The surface that this antibody Fv covered, on a YdhG-like domain-containing protein from Alphaproteobacteria, was made mostly of strands and loops, with a tryptophan set among charged and small polar residues. All structures and changes in binding described here were computed predictions, and none was measured at the bench.

Target: MPAAFKDAAVQAVFDQYEADVRDKLLSLRDLIFDQAALIPSVGPLSESLKWGQPAYHPVANRIGTTVRLDAIPGSGGAVALYVPCSTTLISDILTRYPDVFDSQGKRALVFAPDTPIPESELRHGIAMALTYHRRNVL

Starting Fv: VH: EVQLVESGGGLVQPGGSLRLSCAASGYTFGYYIIHWVRQAPGKGLEWVGYNTPSKNYANYNEKFKGRFTISSDKSKNTAYLQMNSLRAEDTAVYYCSRTELFDFLQYWGQGTLVTVSS VL: DIQMTQSPSSLSASVGDRVTITCRASQAIDVAVAWYQQKPGKAPKLLIYSASNLYTGVPSRFSGSGSGTDFTLTISSLQPEDFATYYCQEDYDDPLTFGQGTKVEIK

Predicted structure:
């Protein structure tokens, strides 16, 4: 069940996606809210736009980092989950889950239009992003 | 090669309006964010805001909200900065800059000077 | 808003000197820092992104370091073309914020 939108600008961005792209991005959104709900230290999420992209981070400071969702322009319907390129998250996720994800540099996990989302691995990747600043282990 | 060329600068009176253009070439315009950055004479760099041309979405340094509007026209490969209610402190060279995939300001235009004279 | 405080605001140095410029963020920003060089009458040029990554075509005498709140740009052996103003910039959150600049002058 999709979480209700609280920000009309974010809802408008989702409404503008092509239907197949929108459905996939809504499923990623559901995973983000699901993971936040399962991790008590994350608390409530902020949902807003950054760079015109739906963006998610814990409301409380110094817990996690921002996860962004978008379609990849000119890709024929691929979507991405973005993290700040200044984090180690993509590298950490690819090291933890070799051969599961496609990536773009230090900033994105990429999901092809006809490929199922690897939900269990992605849920952990999202958890890593939402708790990123609570990482005290090197 | 990527090129950004600003134009539309000039002398304007306080309270006036001016529209700056950033003509882009050498890449697919809709794939990259365009930022506007200004620099007052003898001063540092100040971020004004950005446009995401694929969505025609913009956001702003709070200082400029309500006075400045950032937009783009993909059919002309051009970004725009509409400045209204101009003040003397808006006197600056205005740059457009393109990011490489949202992270840093990789390409810069040469700048266009706006002078707001009381 | 995140504030970026550069130091020093200016310095004088000779060709061959090692130059260090620092930038402090008002809150932790991981490695979300870029460094730019600007010469008079010219647009800024990107030198370093994500605190320590050298941008393509930038000479190896430039390096960056730091994480959290304290960041450093180092020029290991200053060349005549390096006399310029240097800016740090955070890209962690909106709005993007530049430091006030450090002018590197000929001694």

Antibody residues carry HC (heavy chain) or LC (light chain) and are numbered sequentially along each chain; unlabelled residues are the target's. At the start, Trp51 was surrounded by HC Ile33, HC His35, HC Tyr50, HC Tyr57, HC Phe102 and LC Leu96, while HC Lys55 formed a salt bridge with Asp70. Each round modified the best design so far, called the baseline.

In round 1, with HC Phe102Trp + LC Val31His + LC Ala32Ser, predicted affinity fell sharply. HC Phe102 had rested against Trp51, Gln53 and Tyr82, and both LC residues had lain beside Ser86. The larger rings may have crowded these spots, but the variant could not be placed reliably.

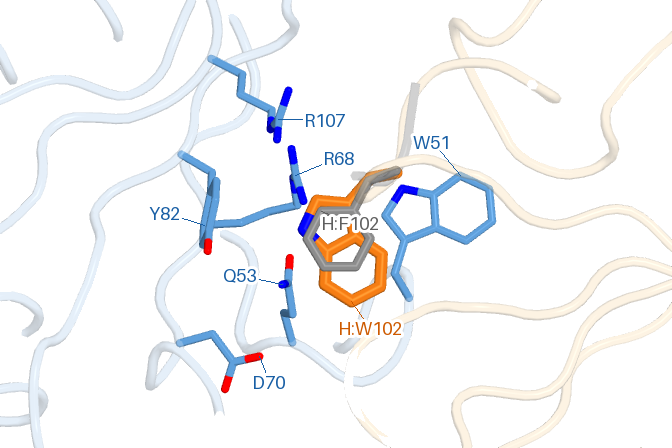
HC Phe102Trp is shown near Trp51, Gln53 and Tyr82, with the old side chain gray, the new one orange and target residues blue. Only one of the repeated predictions is pictured each time, with dashes for its possible hydrogen bonds; some don't hold up in repeat predictions, and the text doesn't count them.

On the prediction for round 2, HC Tyr50His + HC Lys55Gln made binding much weaker. The tyrosine had hydrogen-bonded to the Trp51 backbone, and the lysine had engaged Tyr17 and Asp70. No dependable complex emerged, although histidine's shorter reach and glutamine's lack of charge were plausible causes.

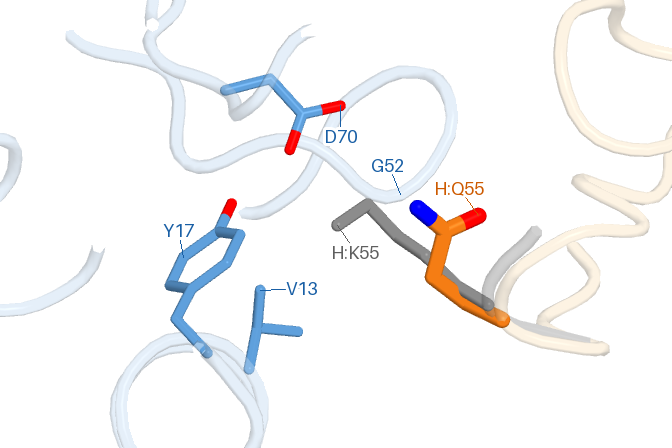
HC Lys55Gln is overlaid on the earlier pose beside Tyr17, Gly52 and Asp70.

The round 3 pair, HC Tyr50His + HC Leu101Ile, stood far below the baseline in predicted binding. The leucine had leaned on Arg107, and the new contacts were uncertain. A second loss involving HC Tyr50His cast suspicion on that mutation without isolating it.

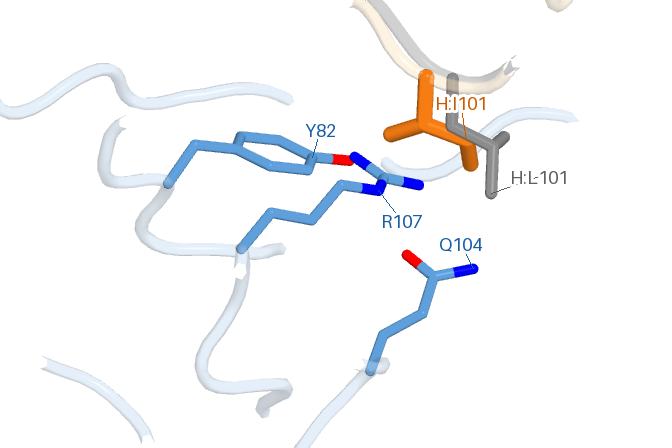
HC Leu101Ile is overlaid on the earlier pose near Tyr82 and Arg107.

Upon HC Phe102Tyr + LC Ser50Phe + LC Tyr92Ser in round 4, the modelled complex formed far less readily. LC Ser50 had touched Ser86, and LC Tyr92 had bonded to Lys50 through its backbone. Added bulk near Ser86 or Trp51 may have interfered, but the geometry was too uncertain to tell.

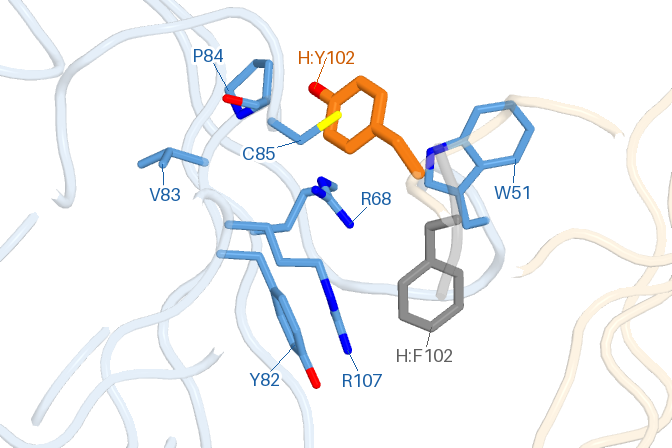
HC Phe102Tyr is superimposed on the earlier pose among Trp51, Arg68, Tyr82 and Arg107.

When round 5 introduced HC Tyr31Pro + HC Tyr57Leu + LC Asn53Asp, the prediction was looser binding. HC Tyr31 had covered Pro73 and Gly74, HC Tyr57 had covered Leu49, Trp51 and Gly52, and LC Asn53 had grazed Lys106. Losing two broad rings probably cost packing, though no trustworthy pose confirmed it. The starting design remained the baseline.

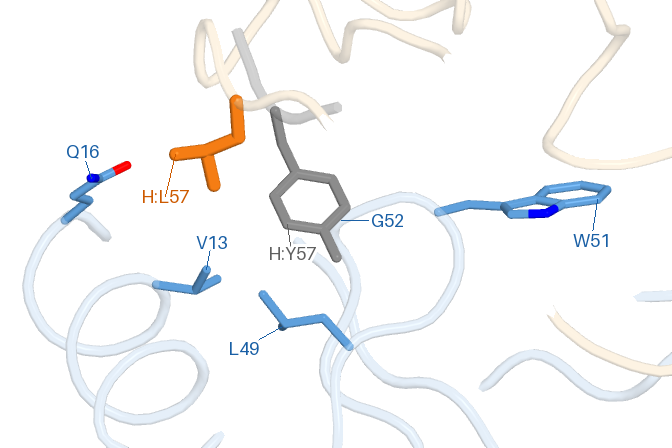
HC Tyr57Leu is shown with Leu49, Trp51 and Gly52.

Engineered into the baseline in round 6, HC Tyr31Asp + HC Phe102Asp + HC Asp103Gly greatly tightened predicted binding and were carried forward. Where phenylalanine had packed against Trp51, Gln53 and Tyr82, HC Asp102 formed salt bridges with Arg68 and Arg107 and hydrogen-bonded to the Cys85 backbone. Two arginines and a backbone amide make a natural site for a carboxylate, which likely explained much of the gain, although the mutations were not separated.

HC Gly103 gave up packing on Cys85 but may have let the loop adjust, and HC Asp31 only brushed Pro73. Elsewhere, LC Asp94 paired with Lys50, while the hydrogen bonds from HC Lys55 to Tyr17 and from LC Tyr92 to Lys50 disappeared.

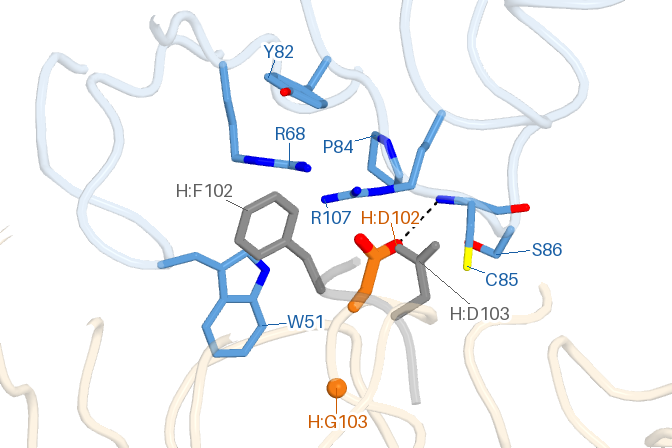
HC Phe102Asp + HC Asp103Gly are shown with Trp51, Arg68, Cys85 and Arg107.

With HC Asp102Ile + LC Asn53Tyr + LC Asp93Thr in round 7, expected affinity dropped steeply. The LC residues had made only glancing contact with Lys106 and Lys50. The variant found no convincing placement, but removing the charge that paired with both arginines seemed the likeliest cause.

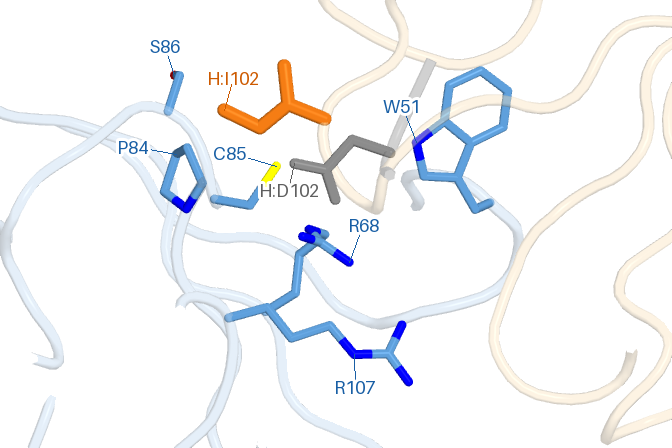
HC Asp102Ile is shown beside Arg68, Cys85 and Arg107.

As predicted in round 8, HC Lys55Arg + HC Leu101Phe + LC Ser50Val left binding about the same, and the baseline was retained. Arginine kept the Asp70 salt bridge, reached Val13 and hydrogen-bonded to Tyr17 and the Gly52 backbone. Phenylalanine, like leucine, scarcely met Cys85, while valine packed against Cys85 as well as Ser86. The extra contacts brought no evident benefit.

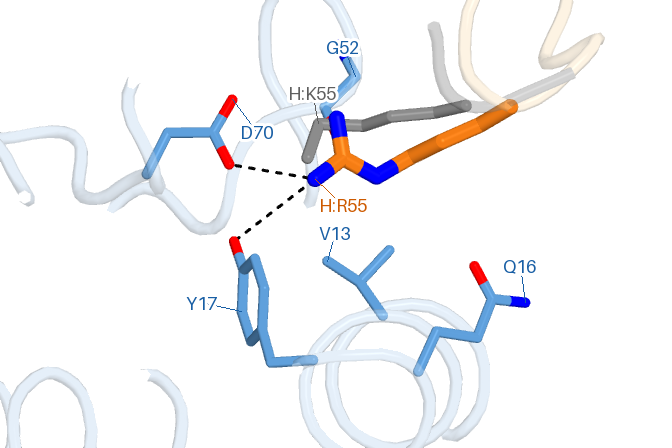
HC Lys55Arg is shown with Val13, Tyr17, Gly52 and Asp70.

The round 9 set, HC Leu101Pro + LC Asp30Ala + LC Asp93Ile, trailed the baseline badly in computed binding. LC Asp30 had rested on His133, whereas the other two residues had hardly touched the target. Proline may have distorted its loop, but without a reliable structure the cause stayed open.

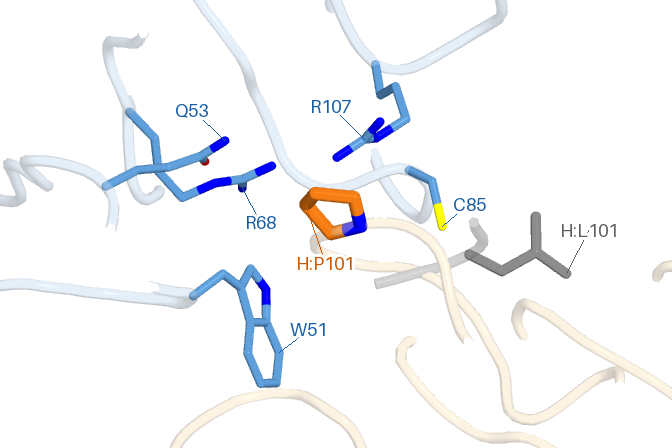
HC Leu101Pro is overlaid on the earlier pose near Trp51, Arg68 and Cys85.

Upon HC Tyr50Pro + LC Ser50Glu + LC Asp91Leu in round 10, the complex was predicted to form much less readily. Proline still touched Trp51 but lacked the hydroxyl to bond with its backbone. The binder shifted, and HC Asp102 lost its salt bridge to Arg107. New hydrogen bonds, from LC Glu50 to Ser86 and from the LC Leu91 backbone to Lys50, apparently could not compensate.

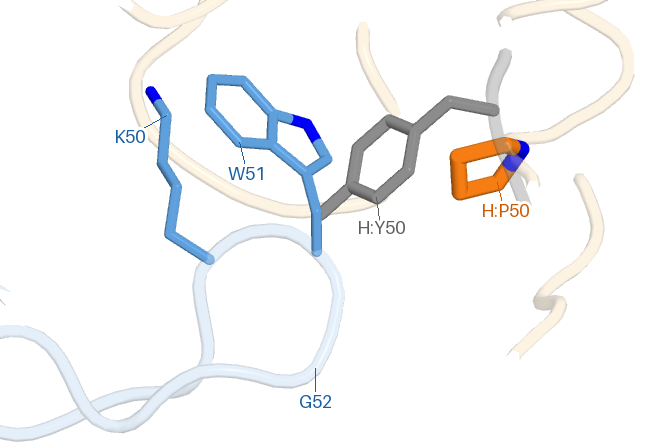
HC Tyr50Pro is shown beside Lys50, Trp51 and Gly52.

Introducing HC Thr52Val + LC Val31Lys in round 11 gave tighter predicted binding and a new baseline. Valine gave up threonine's hydrogen bond to the Trp51 backbone, and lysine made less contact with Ser86, so the local contacts did not explain the gain. It may have been indirect, since HC Lys55 now bonded to the backbone of Gly52, and LC Ser50 to that of Cys85.

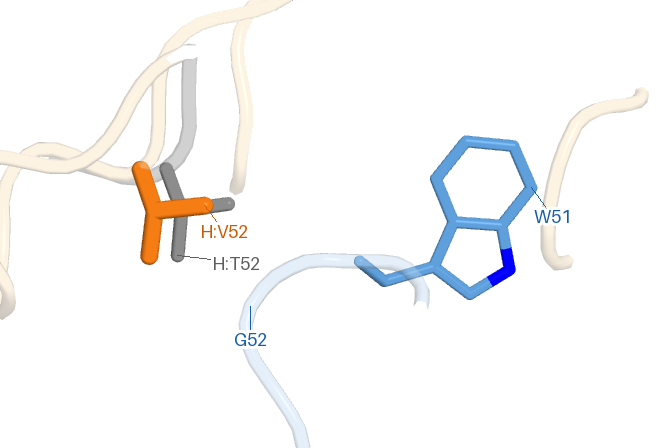
HC Thr52Val is shown next to Trp51 and Gly52.

Built into that baseline in round 12, HC Ser54Tyr + HC Ala58Ser + LC Asn53Thr strengthened modelled binding and were kept. HC Ser54 had made no lasting contact, whereas the longer tyrosine hydrogen-bonded to Asp70 and laid its ring against Pro73. LC Thr53 turned a faint contact with Lys106 into a hydrogen bond, and HC Lys55 regained Tyr17. HC residue 58 stayed clear of the target, making the other two mutations the likelier contributors.

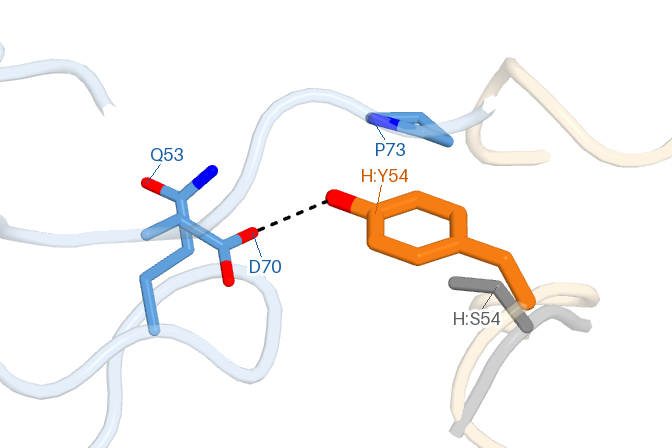
HC Ser54Tyr is shown with Gln53, Asp70 and Pro73.

With HC Asp31Ile + HC Tyr57Phe + LC Ser50Phe in round 13, predicted affinity decreased greatly. The HC replacements preserved packing on Pro73, Leu49 and Gly52. LC Phe50 lay against Cys85 and Ser86 but lost serine's hydrogen bond, and the bonds from LC Thr53 to Lys106 and from the HC Glu100 backbone to Arg107 also vanished. The bulky ring may have disturbed this polar patch, outweighing new bonds to His133 and Lys50.

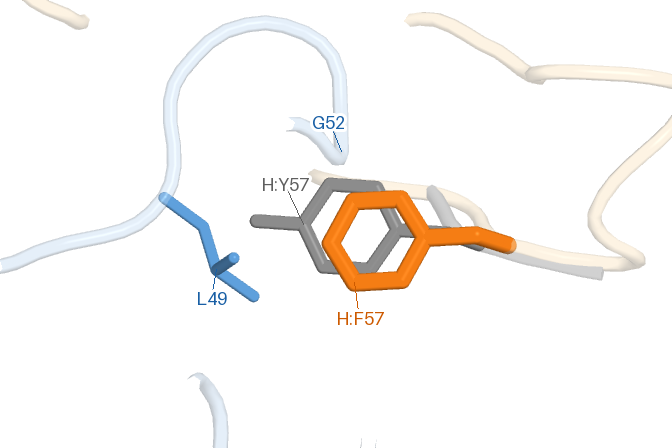
HC Tyr57Phe is shown against Leu49 and Gly52.

By the prediction for round 14, HC Leu101Pro + HC Phe104Ile + LC Asp91Asn weakened binding. Proline gained packing on Trp51 and Gln53 and a backbone hydrogen bond to Arg68, but HC Asp102 lost its salt bridge to that arginine. Isoleucine kept little of phenylalanine's contact with Cys85, and LC Asn91 had no stable partner. Trading a charge pair for a neutral bond may have been costly.

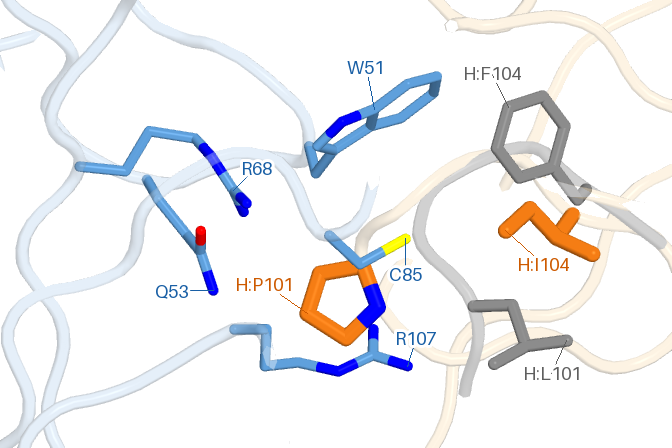
HC Leu101Pro + HC Phe104Ile are shown near Trp51, Arg68 and Cys85, with the old binder laid onto the new pose.

The round 15 combination, HC Asn56Gly + HC Leu101Pro + HC Phe104Ile, fell far short of the baseline in predicted binding. HC residue 56 had no steady contact before or after. The proline backbone again bonded to Arg68 and isoleucine again only skimmed Cys85, while HC Asp102 lost its bonds to both. A new salt bridge from HC Glu100 to Arg107 seemed an inadequate replacement.

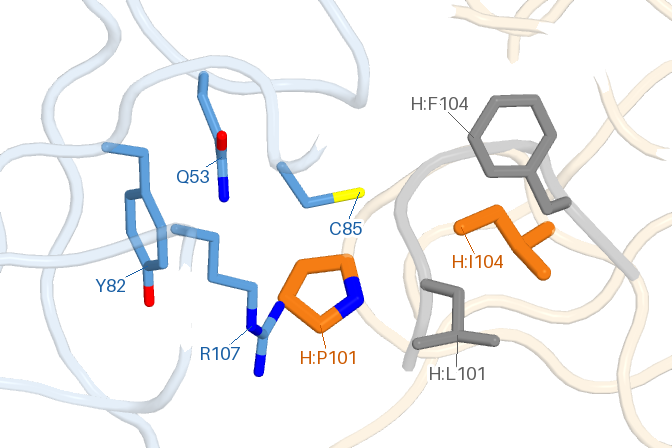
HC Leu101Pro + HC Phe104Ile are shown near Tyr82, Cys85 and Arg107, with the old binder laid onto the new pose.

Upon HC Asp102Phe + LC Thr53Asn in round 16, the modelled complex formed far less readily. Both mutations restored starting residues. Phenylalanine packed among Trp51, Gln53, Arg68 and Tyr82 but offered neither the salt bridges nor the Cys85 hydrogen bond, and asparagine lost the bond to Lys106. This suggested that matching the site's charge mattered more than filling it.

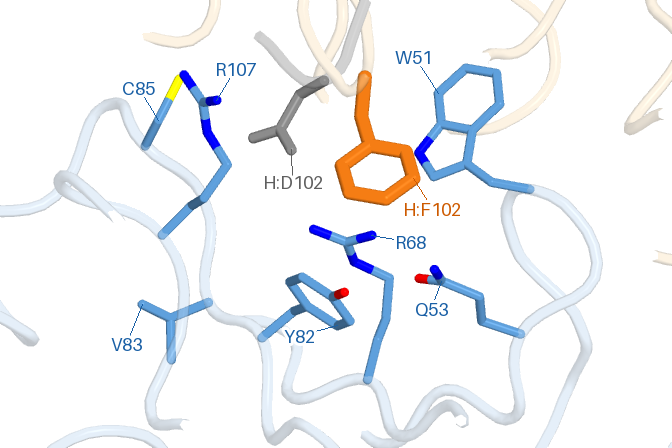
HC Asp102Phe is shown among Trp51, Gln53, Arg68, Tyr82 and Arg107.

The best design came from round 12 and was predicted to bind far better than the start, with a confidently modelled interface. It carried HC Tyr31Asp + HC Thr52Val + HC Ser54Tyr + HC Ala58Ser + HC Phe102Asp + HC Asp103Gly + LC Val31Lys + LC Asn53Thr.

Final Fv: VH: EVQLVESGGGLVQPGGSLRLSCAASGYTFGDYIIHWVRQAPGKGLEWVGYNVPYKNYSNYNEKFKGRFTISSDKSKNTAYLQMNSLRAEDTAVYYCSRTELDGFLQYWGQGTLVTVSS VL: DIQMTQSPSSLSASVGDRVTITCRASQAIDKAVAWYQQKPGKAPKLLIYSASTLYTGVPSRFSGSGSGTDFTLTISSLQPEDFATYYCQEDYDDPLTFGQGTKVEIK

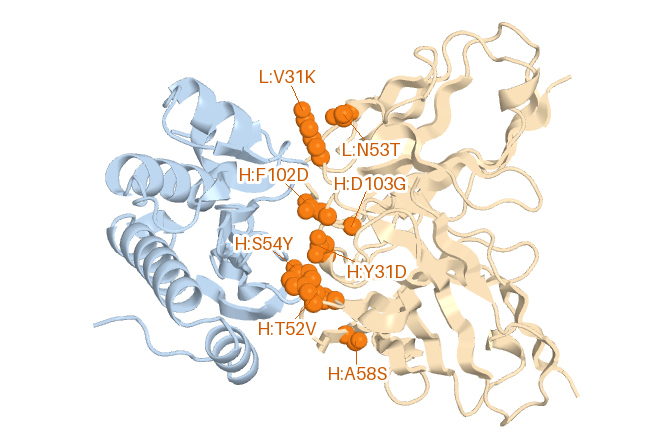
The whole final complex is shown with the target pale blue, the binder pale orange and side chains that differ from the start as orange spheres.

Since mutations always came in groups, the preferences at single positions remained inferences. Above all, the predictions favored a small acidic residue at HC 102, engaging Arg68, Arg107 and the Cys85 backbone. They also favored enclosing Trp51 with HC Ile33, HC His35, LC Leu96 and a hydrogen-bonding HC Tyr50, with an aromatic ring at HC 57 over Leu49 and Gly52. Asp70 was best served by lysine or arginine at HC 55 and tyrosine at HC 54. Small hydroxyl side chains at LC 50 and LC 53 suited Cys85 and Lys106, and LC Asp94 complemented Lys50. The predictions disfavored hydrophobic or aromatic residues at HC 102, proline at HC 101, replacement of HC Tyr50 or HC Phe104, and large side chains at LC 50, even where such changes added contacts.